# Fitting a nanobody to a polyketide cyclase/dehydrase

A run of β-strands gives a binder an awkward mix of chemistry to cover. At this site on a polyketide cyclase/dehydrase from Marinobacter, greasy isoleucines and methionines lie among threonines, an asparagine and charged side chains. A nanobody has to bury the nonpolar parts without leaving the polar ones stranded.

The structures and outcomes described here all come from computation, and none was measured at the bench.

Target sequence: MAMYTIEIDETFDVPRNRVFALFADHGRFGKMLGAPVKRIQDSDQADPNGIGSVRKIGIGPLSLEETVIGFEPDSLIEYTITSMSPIRNHMGRIRFEDSGEGGTRVNYTITFEDIVPFTGKVVSAALEQGIRKGIKRVPKLA

Starting nanobody: QVQLVESGGGLVQAGGSLRLSCAASGSISSFIFMGWYRQAPGKQRELVAAIWRNGSLYYADSVKGRFTLSRDNAKNTVYLQMNSLKPEDTAVYYCNVINNRFYWGQGTQVTVSS

Folding the sequences together gives this model.
Amino acid sequence: MAMYTIEIDETFDVPRNRVFALFADHGRFGKMLGAPVKRIQDSDQADPNGIGSVRKIGIGPLSLEETVIGFEPDSLIEYTITSMSPIRNHMGRIRFEDSGEGGTRVNYTITFEDIVPFTGKVVSAALEQGIRKGIKRVPKLA
Amino acid sequence: QVQLVESGGGLVQAGGSLRLSCAASGSISSFIFMGWYRQAPGKQRELVAAIWRNGSLYYADSVKGRFTLSRDNAKNTVYLQMNSLKPEDTAVYYCNVINNRFYWGQGTQVTVSS
Repeated sequence: MAMYTIEIDETFDVPRNRVFALFADHGRFGKMLGAPVKRIQDSDQADPNGIGSVRKIGIGPLSLEETVIGFEPDSLIEYTITSMSPIRNHMGRIRFEDSGEGGTRVNYTITFEDIVPFTGKVVSAALEQGIRKGIKRVPKLA
Repeated sequence: QVQLVESGGGLVQAGGSLRLSCAASGSISSFIFMGWYRQAPGKQRELVAAIWRNGSLYYADSVKGRFTLSRDNAKNTVYLQMNSLKPEDTAVYYCNVINNRFYWGQGTQVTVSS
């Protein structure tokens, strides 16, 4: 089993709270990435997108569910796949920092292990391409 | 319904060690994710360490090399061994699990004096 890491580091001329709100809202996150996403379970925290919230990505039998396992307002979102998946030990981590002049730096990492040897390269490339493409929409959608 | 009971917290001097336990009311081998969180006064609850069903581990950068998570499936218990403790580690520590839902324990206080 091989481990894979994706790291995307981008800066936007958008205030940190607005960038965070875009990523934190499961539906808006889906719109940014160009994928159907629905929150199917609320967090028991004050923010319904907080720790323990669950989002469904996709439609039908190939959909995935992800659970938020870390949530610091304006600073950090962490999540993991909690449904059947072709990968395991998936962890997404999104850090938000001020970049000066009212902008935001986003550091987005994903780590996972493949279940079938050598398939992780394809999965990693597809995830990275999809996120890089979607994250370009941040200035428009935030 | 899953019940979680944390134990092992207490007062310890800096540099000392504590071992936290989280006993579950069910087979822990069925849980997708088991985690330890901590919450210091005035701060958000943060993930400290976690173990996935397949045995893969995660540690926050602030605790790597000092904390060790392990599990004992026969006892339905997850442990957090905390070594080289610092005053910054002072917090209420919460166990959590995910199976079909996200469950919290009640928390156990860890206080590290200088």

Residues are numbered sequentially along each chain, without an antibody numbering scheme. Every change was made in the nanobody, and each design was built on and compared with the reference, meaning the best design up to that point.

## CDR2 and CDR3 against the strands and loops

The first design combined S56Y in CDR2 with F102V in CDR3. S56 had hydrogen-bonded to the target's N89 and E113, while F102 lay against the target's I51, G52 and T67. By prediction, this variant should bind more tightly than the starting nanobody, and it became the reference. Y56 gave up the hydrogen bonds and rested against M3 and N89, while the smaller V102 touched only G52. A ring covering the methionine may have helped, but the two changes cannot be credited separately.

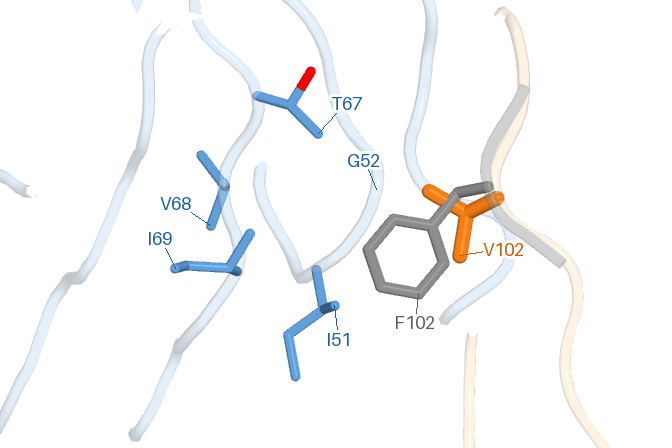
F102V beside target residues I51, G52, T67 and I69, with the old side chain gray, the new one orange and the target's residues blue. Dashes in these pictures mark polar contacts in a single prediction; a bond that most other predictions lack is treated as absent in the text.

Next came Y56D with I98V, replacing the tyrosine on the target's M3 and N89 and the CDR3 isoleucine on its T67. The model suggested that this pair may well bind far less tightly than the reference, so it was dropped. The nanobody could not be placed reliably, which left no new contacts to interpret.

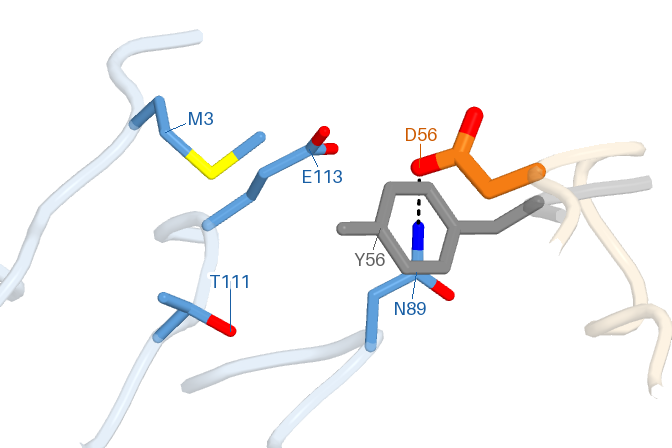
Y56D with target residues M3, N89, T111 and E113.

W52S changed the CDR2 tryptophan that both leaned on and hydrogen-bonded to the target's T80. The short version: far worse predicted binding, and W52 stayed. Again no trustworthy arrangement emerged. Serine can form a hydrogen bond, but probably lacks the reach and surface to stand in for an indole.

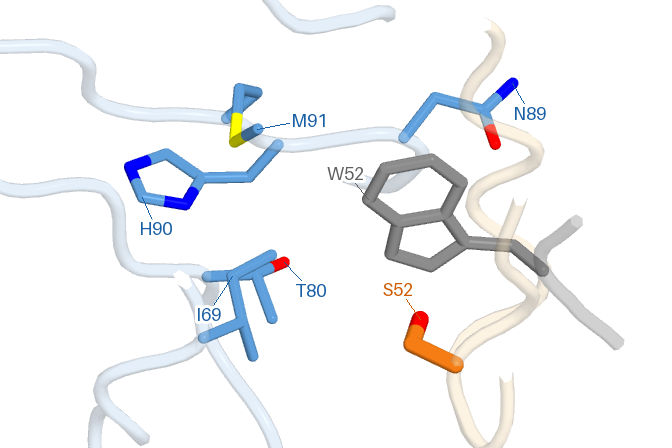
W52S with target residues I69, T80, N89, H90 and M91.

Y56R and Y58R replaced the CDR2 tyrosines, which touched the target's M3 and N89, and its M91, respectively. This variant's computed binding fell far short of the reference, and it was discarded. Its position on the target was uncertain. Trading rings for flexible, charged chains may suit methionines poorly, though neither arginine was tried alone.

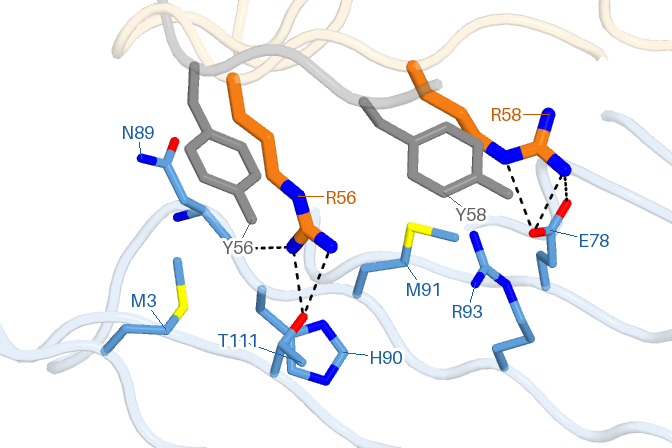
Y56R and Y58R with target residues including M3, E78, N89, M91 and R93.

N99L changed a CDR3 asparagine that had no lasting contact with the target. Under this change the interface was predicted to become stronger, and the design became the reference. The leucine made no lasting contact either, so the contacts do not explain the gain.

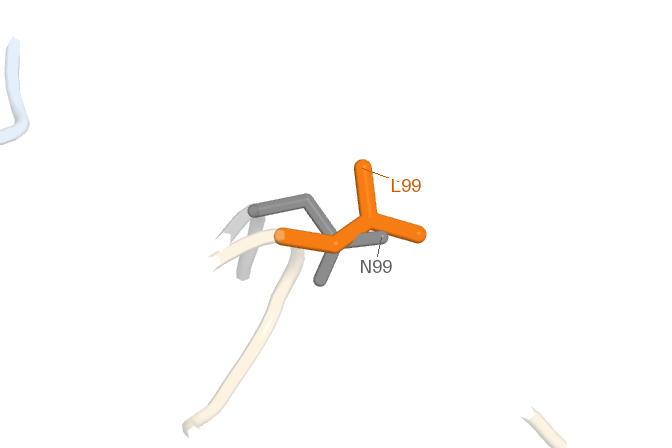
N99L, with no target residue close enough to be drawn.

## The patch around target residues N89 and M91

Y58W arrived together with N96M. Y58 had rested on the target's M91, while N96 in CDR3 only grazed its I51. According to the model, this variant should bind more tightly than the reference, and both changes were carried forward. W58 spanned M91 and R93, M96 brushed I69, and the nanobody's W52 now reached M91 as well. A broad indole can cover a methionine and lie along an arginine, which plausibly helped, although N96M may have contributed.

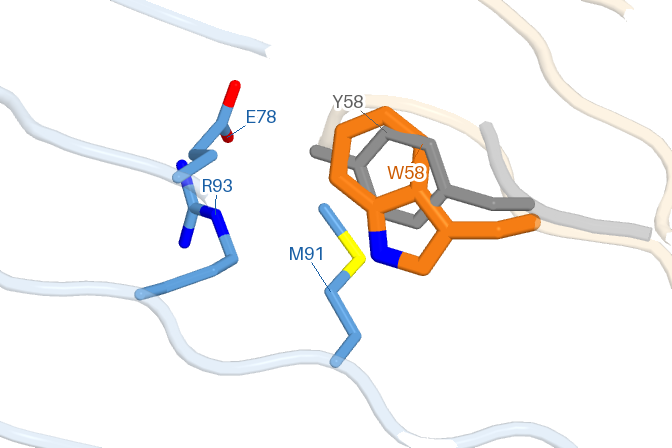
Y58W with target residues E78, M91 and R93.

Y56D was then made by itself, removing the ring that sat on the target's M3 and N89. Taken alone, it may well bind far less tightly than the reference, the prediction indicated, and Y56 was kept. The aspartate hydrogen-bonded to N89 but left M3 uncovered and lay close to the target's negatively charged E113. The nanobody's W58 also lost touch with R93. Charge repulsion and lost packing probably outweighed the new hydrogen bond.

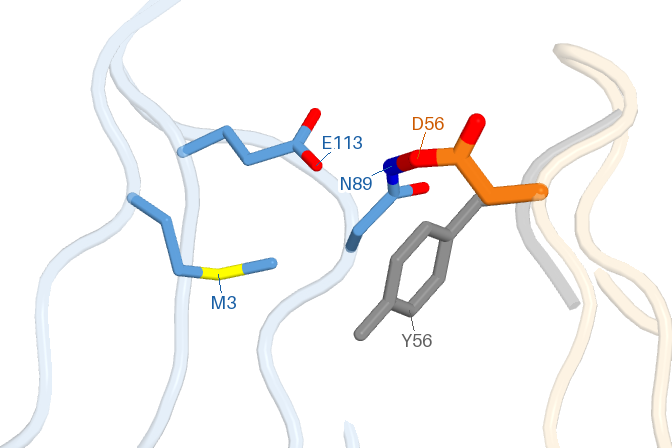
Y56D with target residues M3, N89 and E113.

W52T was paired with N54Q, also in CDR2. W52 had covered the target's T80 and M91 and hydrogen-bonded to T80, while N54 hydrogen-bonded to its N89. In brief, the forecast was much worse binding, and neither change was retained. T52 took up a hydrogen bond with N89, and Q54 lay against R88. As with serine, a small residue at position 52 seemed a poor substitute for the indole, though N54Q may have shared the blame.

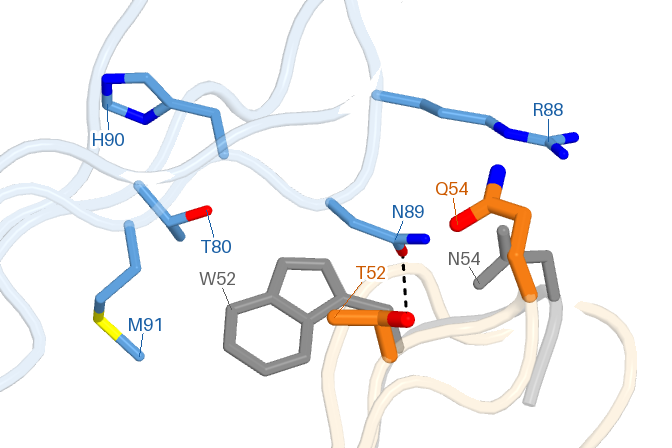
W52T and N54Q with target residues T80, R88, N89, H90 and M91.

## CDR3 near target residue Q41

N100A trimmed an asparagine that only skimmed the target's Q41. Its modelled binding paralleled that of the reference, which stayed in place. The alanine had no persistent partner, and elsewhere the nanobody's W52 picked up a contact with N89. The asparagine's amide apparently contributed little.

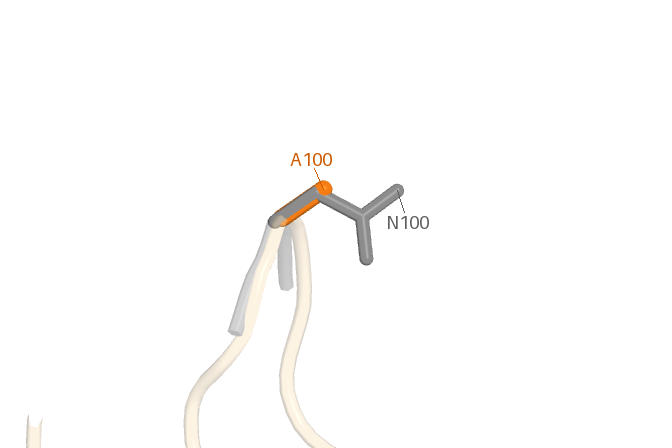
N100A, with no target residue close enough to be drawn.

## The methionines and the strand carrying target residue I69

Y56W enlarged the ring lying on the target's M3 and N89. The interface was expected to become neither stronger nor weaker, so the tyrosine remained. W56 kept those partners and added M91. Either aromatic seemed sufficient here, perhaps because the nanobody's W52 and W58 already covered M91.

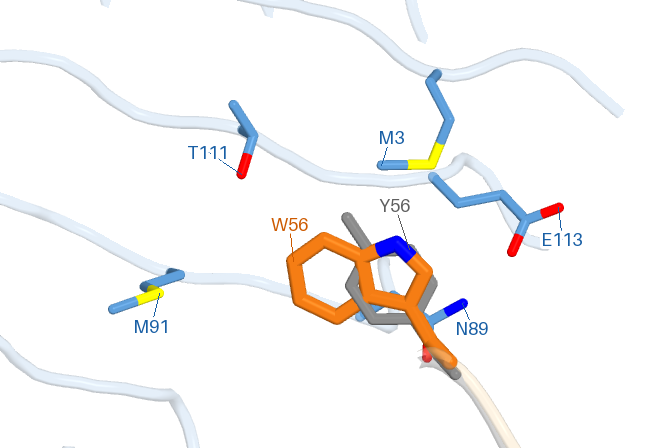
Y56W with target residues M3, N89, M91, T111 and E113.

F33I and W58L changed the CDR1 phenylalanine on the target's I69 and the tryptophan across its M91 and R93. The prediction was that this variant should bind far less tightly than the reference, and it was set aside. I33 only brushed T80 and T82, and L58 held just M91. Elsewhere, the nanobody's Q44 left E72, its L47 left I69, and its W52 lost the hydrogen bond to T80. A new salt bridge from nanobody D61 to target R95, and a hydrogen bond from nanobody W104 to target D44, did not compensate. Such scattered differences suggest that the whole nanobody had shifted.

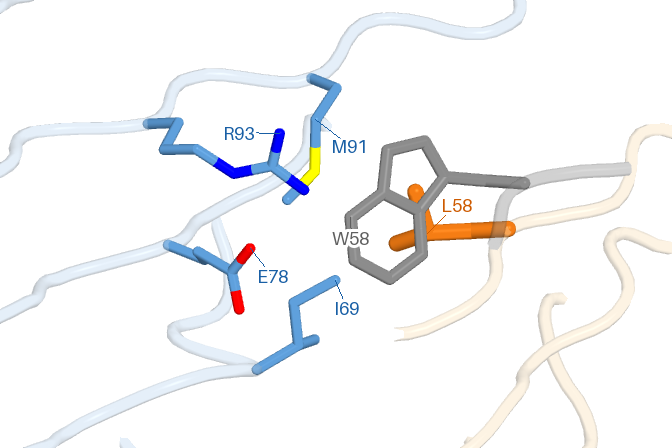
W58L with target residues I69, E78, M91 and R93.

Another design joined Y56D to R101K. Y56 had lain on the target's M3 and N89, and R101 in CDR3 had made only glancing contact with its Q41. On the computed evidence, this pair may well bind much more weakly than the reference, and it went no further. K101 still grazed Q41, while D56 again bonded to N89 and sat near E113. The nanobody's framework residues Y37 and L47 also lost their packing against I69. Since Y56D had been so costly alone, it was the likely cause.

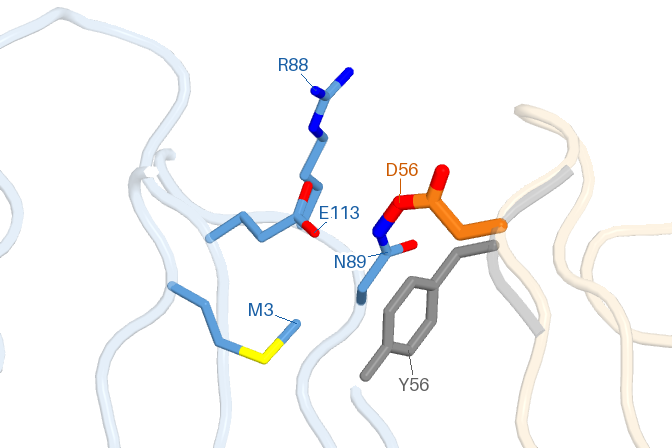
Y56D with target residues M3, R88, N89 and E113.

F33Y added a hydroxyl to the ring resting on the target's I69. The short version: likely no change in predicted binding, and F33 was kept. Y33 sat on I69 too, suggesting that the ring did the work and the hydroxyl was merely tolerated.

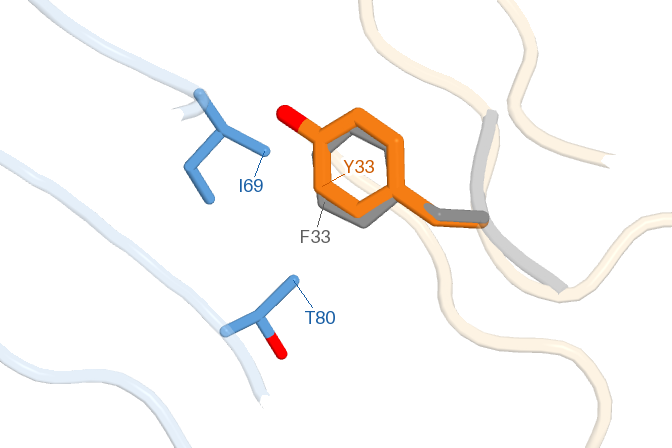
F33Y with target residues I69 and T80.

## CDR2 across target residues T80, M91 and R93

W52Q and W58V replaced both CDR2 tryptophans, the first on the target's T80 and M91 and the second on its M91 and R93. This variant's predicted binding underperformed the reference by a wide margin, and both tryptophans stayed. Q52 lay against N89 and hydrogen-bonded to the backbone of H90, while V58 touched only M91. The salt bridge from nanobody D61 to target R95 reappeared, but nanobody K64 came near the like-charged R93. The nanobody's Q44, L47 and N54 also lost contacts with E72, I69 and N89, respectively. New polar links apparently could not replace the broad rings.

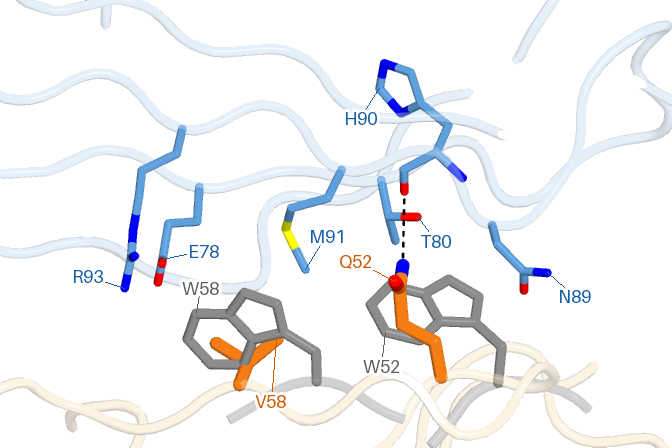
W52Q and W58V with target residues E78, T80, N89, H90, M91 and R93.

W58L, made alone, changed the indole that bridged the target's M91 and R93. Under it the interface was predicted to become weaker, so W58 was retained. The leucine kept M91 but not R93, and the nanobody's L47 slipped off I69. Being hydrophobic was apparently not enough, and the size or flatness of the ring probably mattered. The drop was milder than with F33I included, hinting that the ring at position 33 counted too.

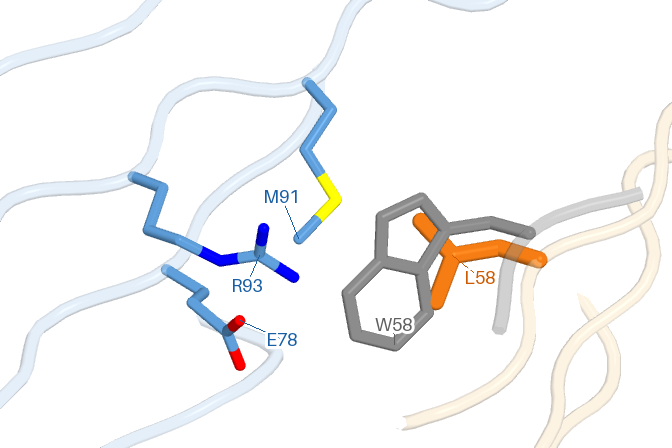
W58L with target residues E78, M91 and R93.

## The interface as a whole

The best design overall carried S56Y, Y58W, N96M, N99L and F102V. It was predicted to bind far better than the starting nanobody, and its interface was modelled with confidence.

Final nanobody: QVQLVESGGGLVQAGGSLRLSCAASGSISSFIFMGWYRQAPGKQRELVAAIWRNGYLWYADSVKGRFTLSRDNAKNTVYLQMNSLKPEDTAVYYCMVILNRVYWGQGTQVTVSS

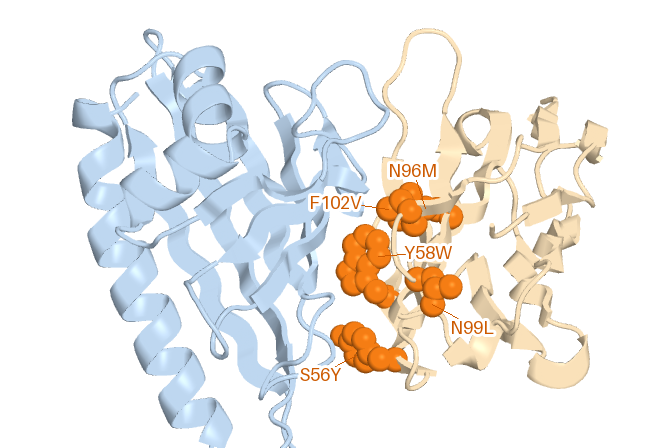
The final complex, with the target pale blue, the nanobody pale orange and the side chains that differ from the start shown as orange spheres.

The predictions favor a cluster of aromatic side chains in CDR2. Nanobody position 52 did best with tryptophan, which covered the target's T80 and M91 and hydrogen-bonded to T80. Position 56 took tyrosine or tryptophan over M3 and N89, and position 58 favored tryptophan across M91 and R93. The nanobody's N54 added a hydrogen bond to N89.

Around the target's I69, the predictions favor phenylalanine or tyrosine at nanobody position 33, supported by framework Y37 and L47. Hydrophobic I32, I98, V102 and W104 completed the nanobody's footprint over the target's T82, T67, G52 and I51, although none was tested singly. Leucine was preferred at position 99 for reasons that remained unclear, and position 100 tolerated alanine.

The predictions argue against aspartate at position 56 beside the target's E113, small or polar replacements for W52, a smaller aliphatic residue at position 58, and paired arginines at 56 and 58. In these designs, a new hydrogen bond or salt bridge never made up for removing one of the CDR2 rings.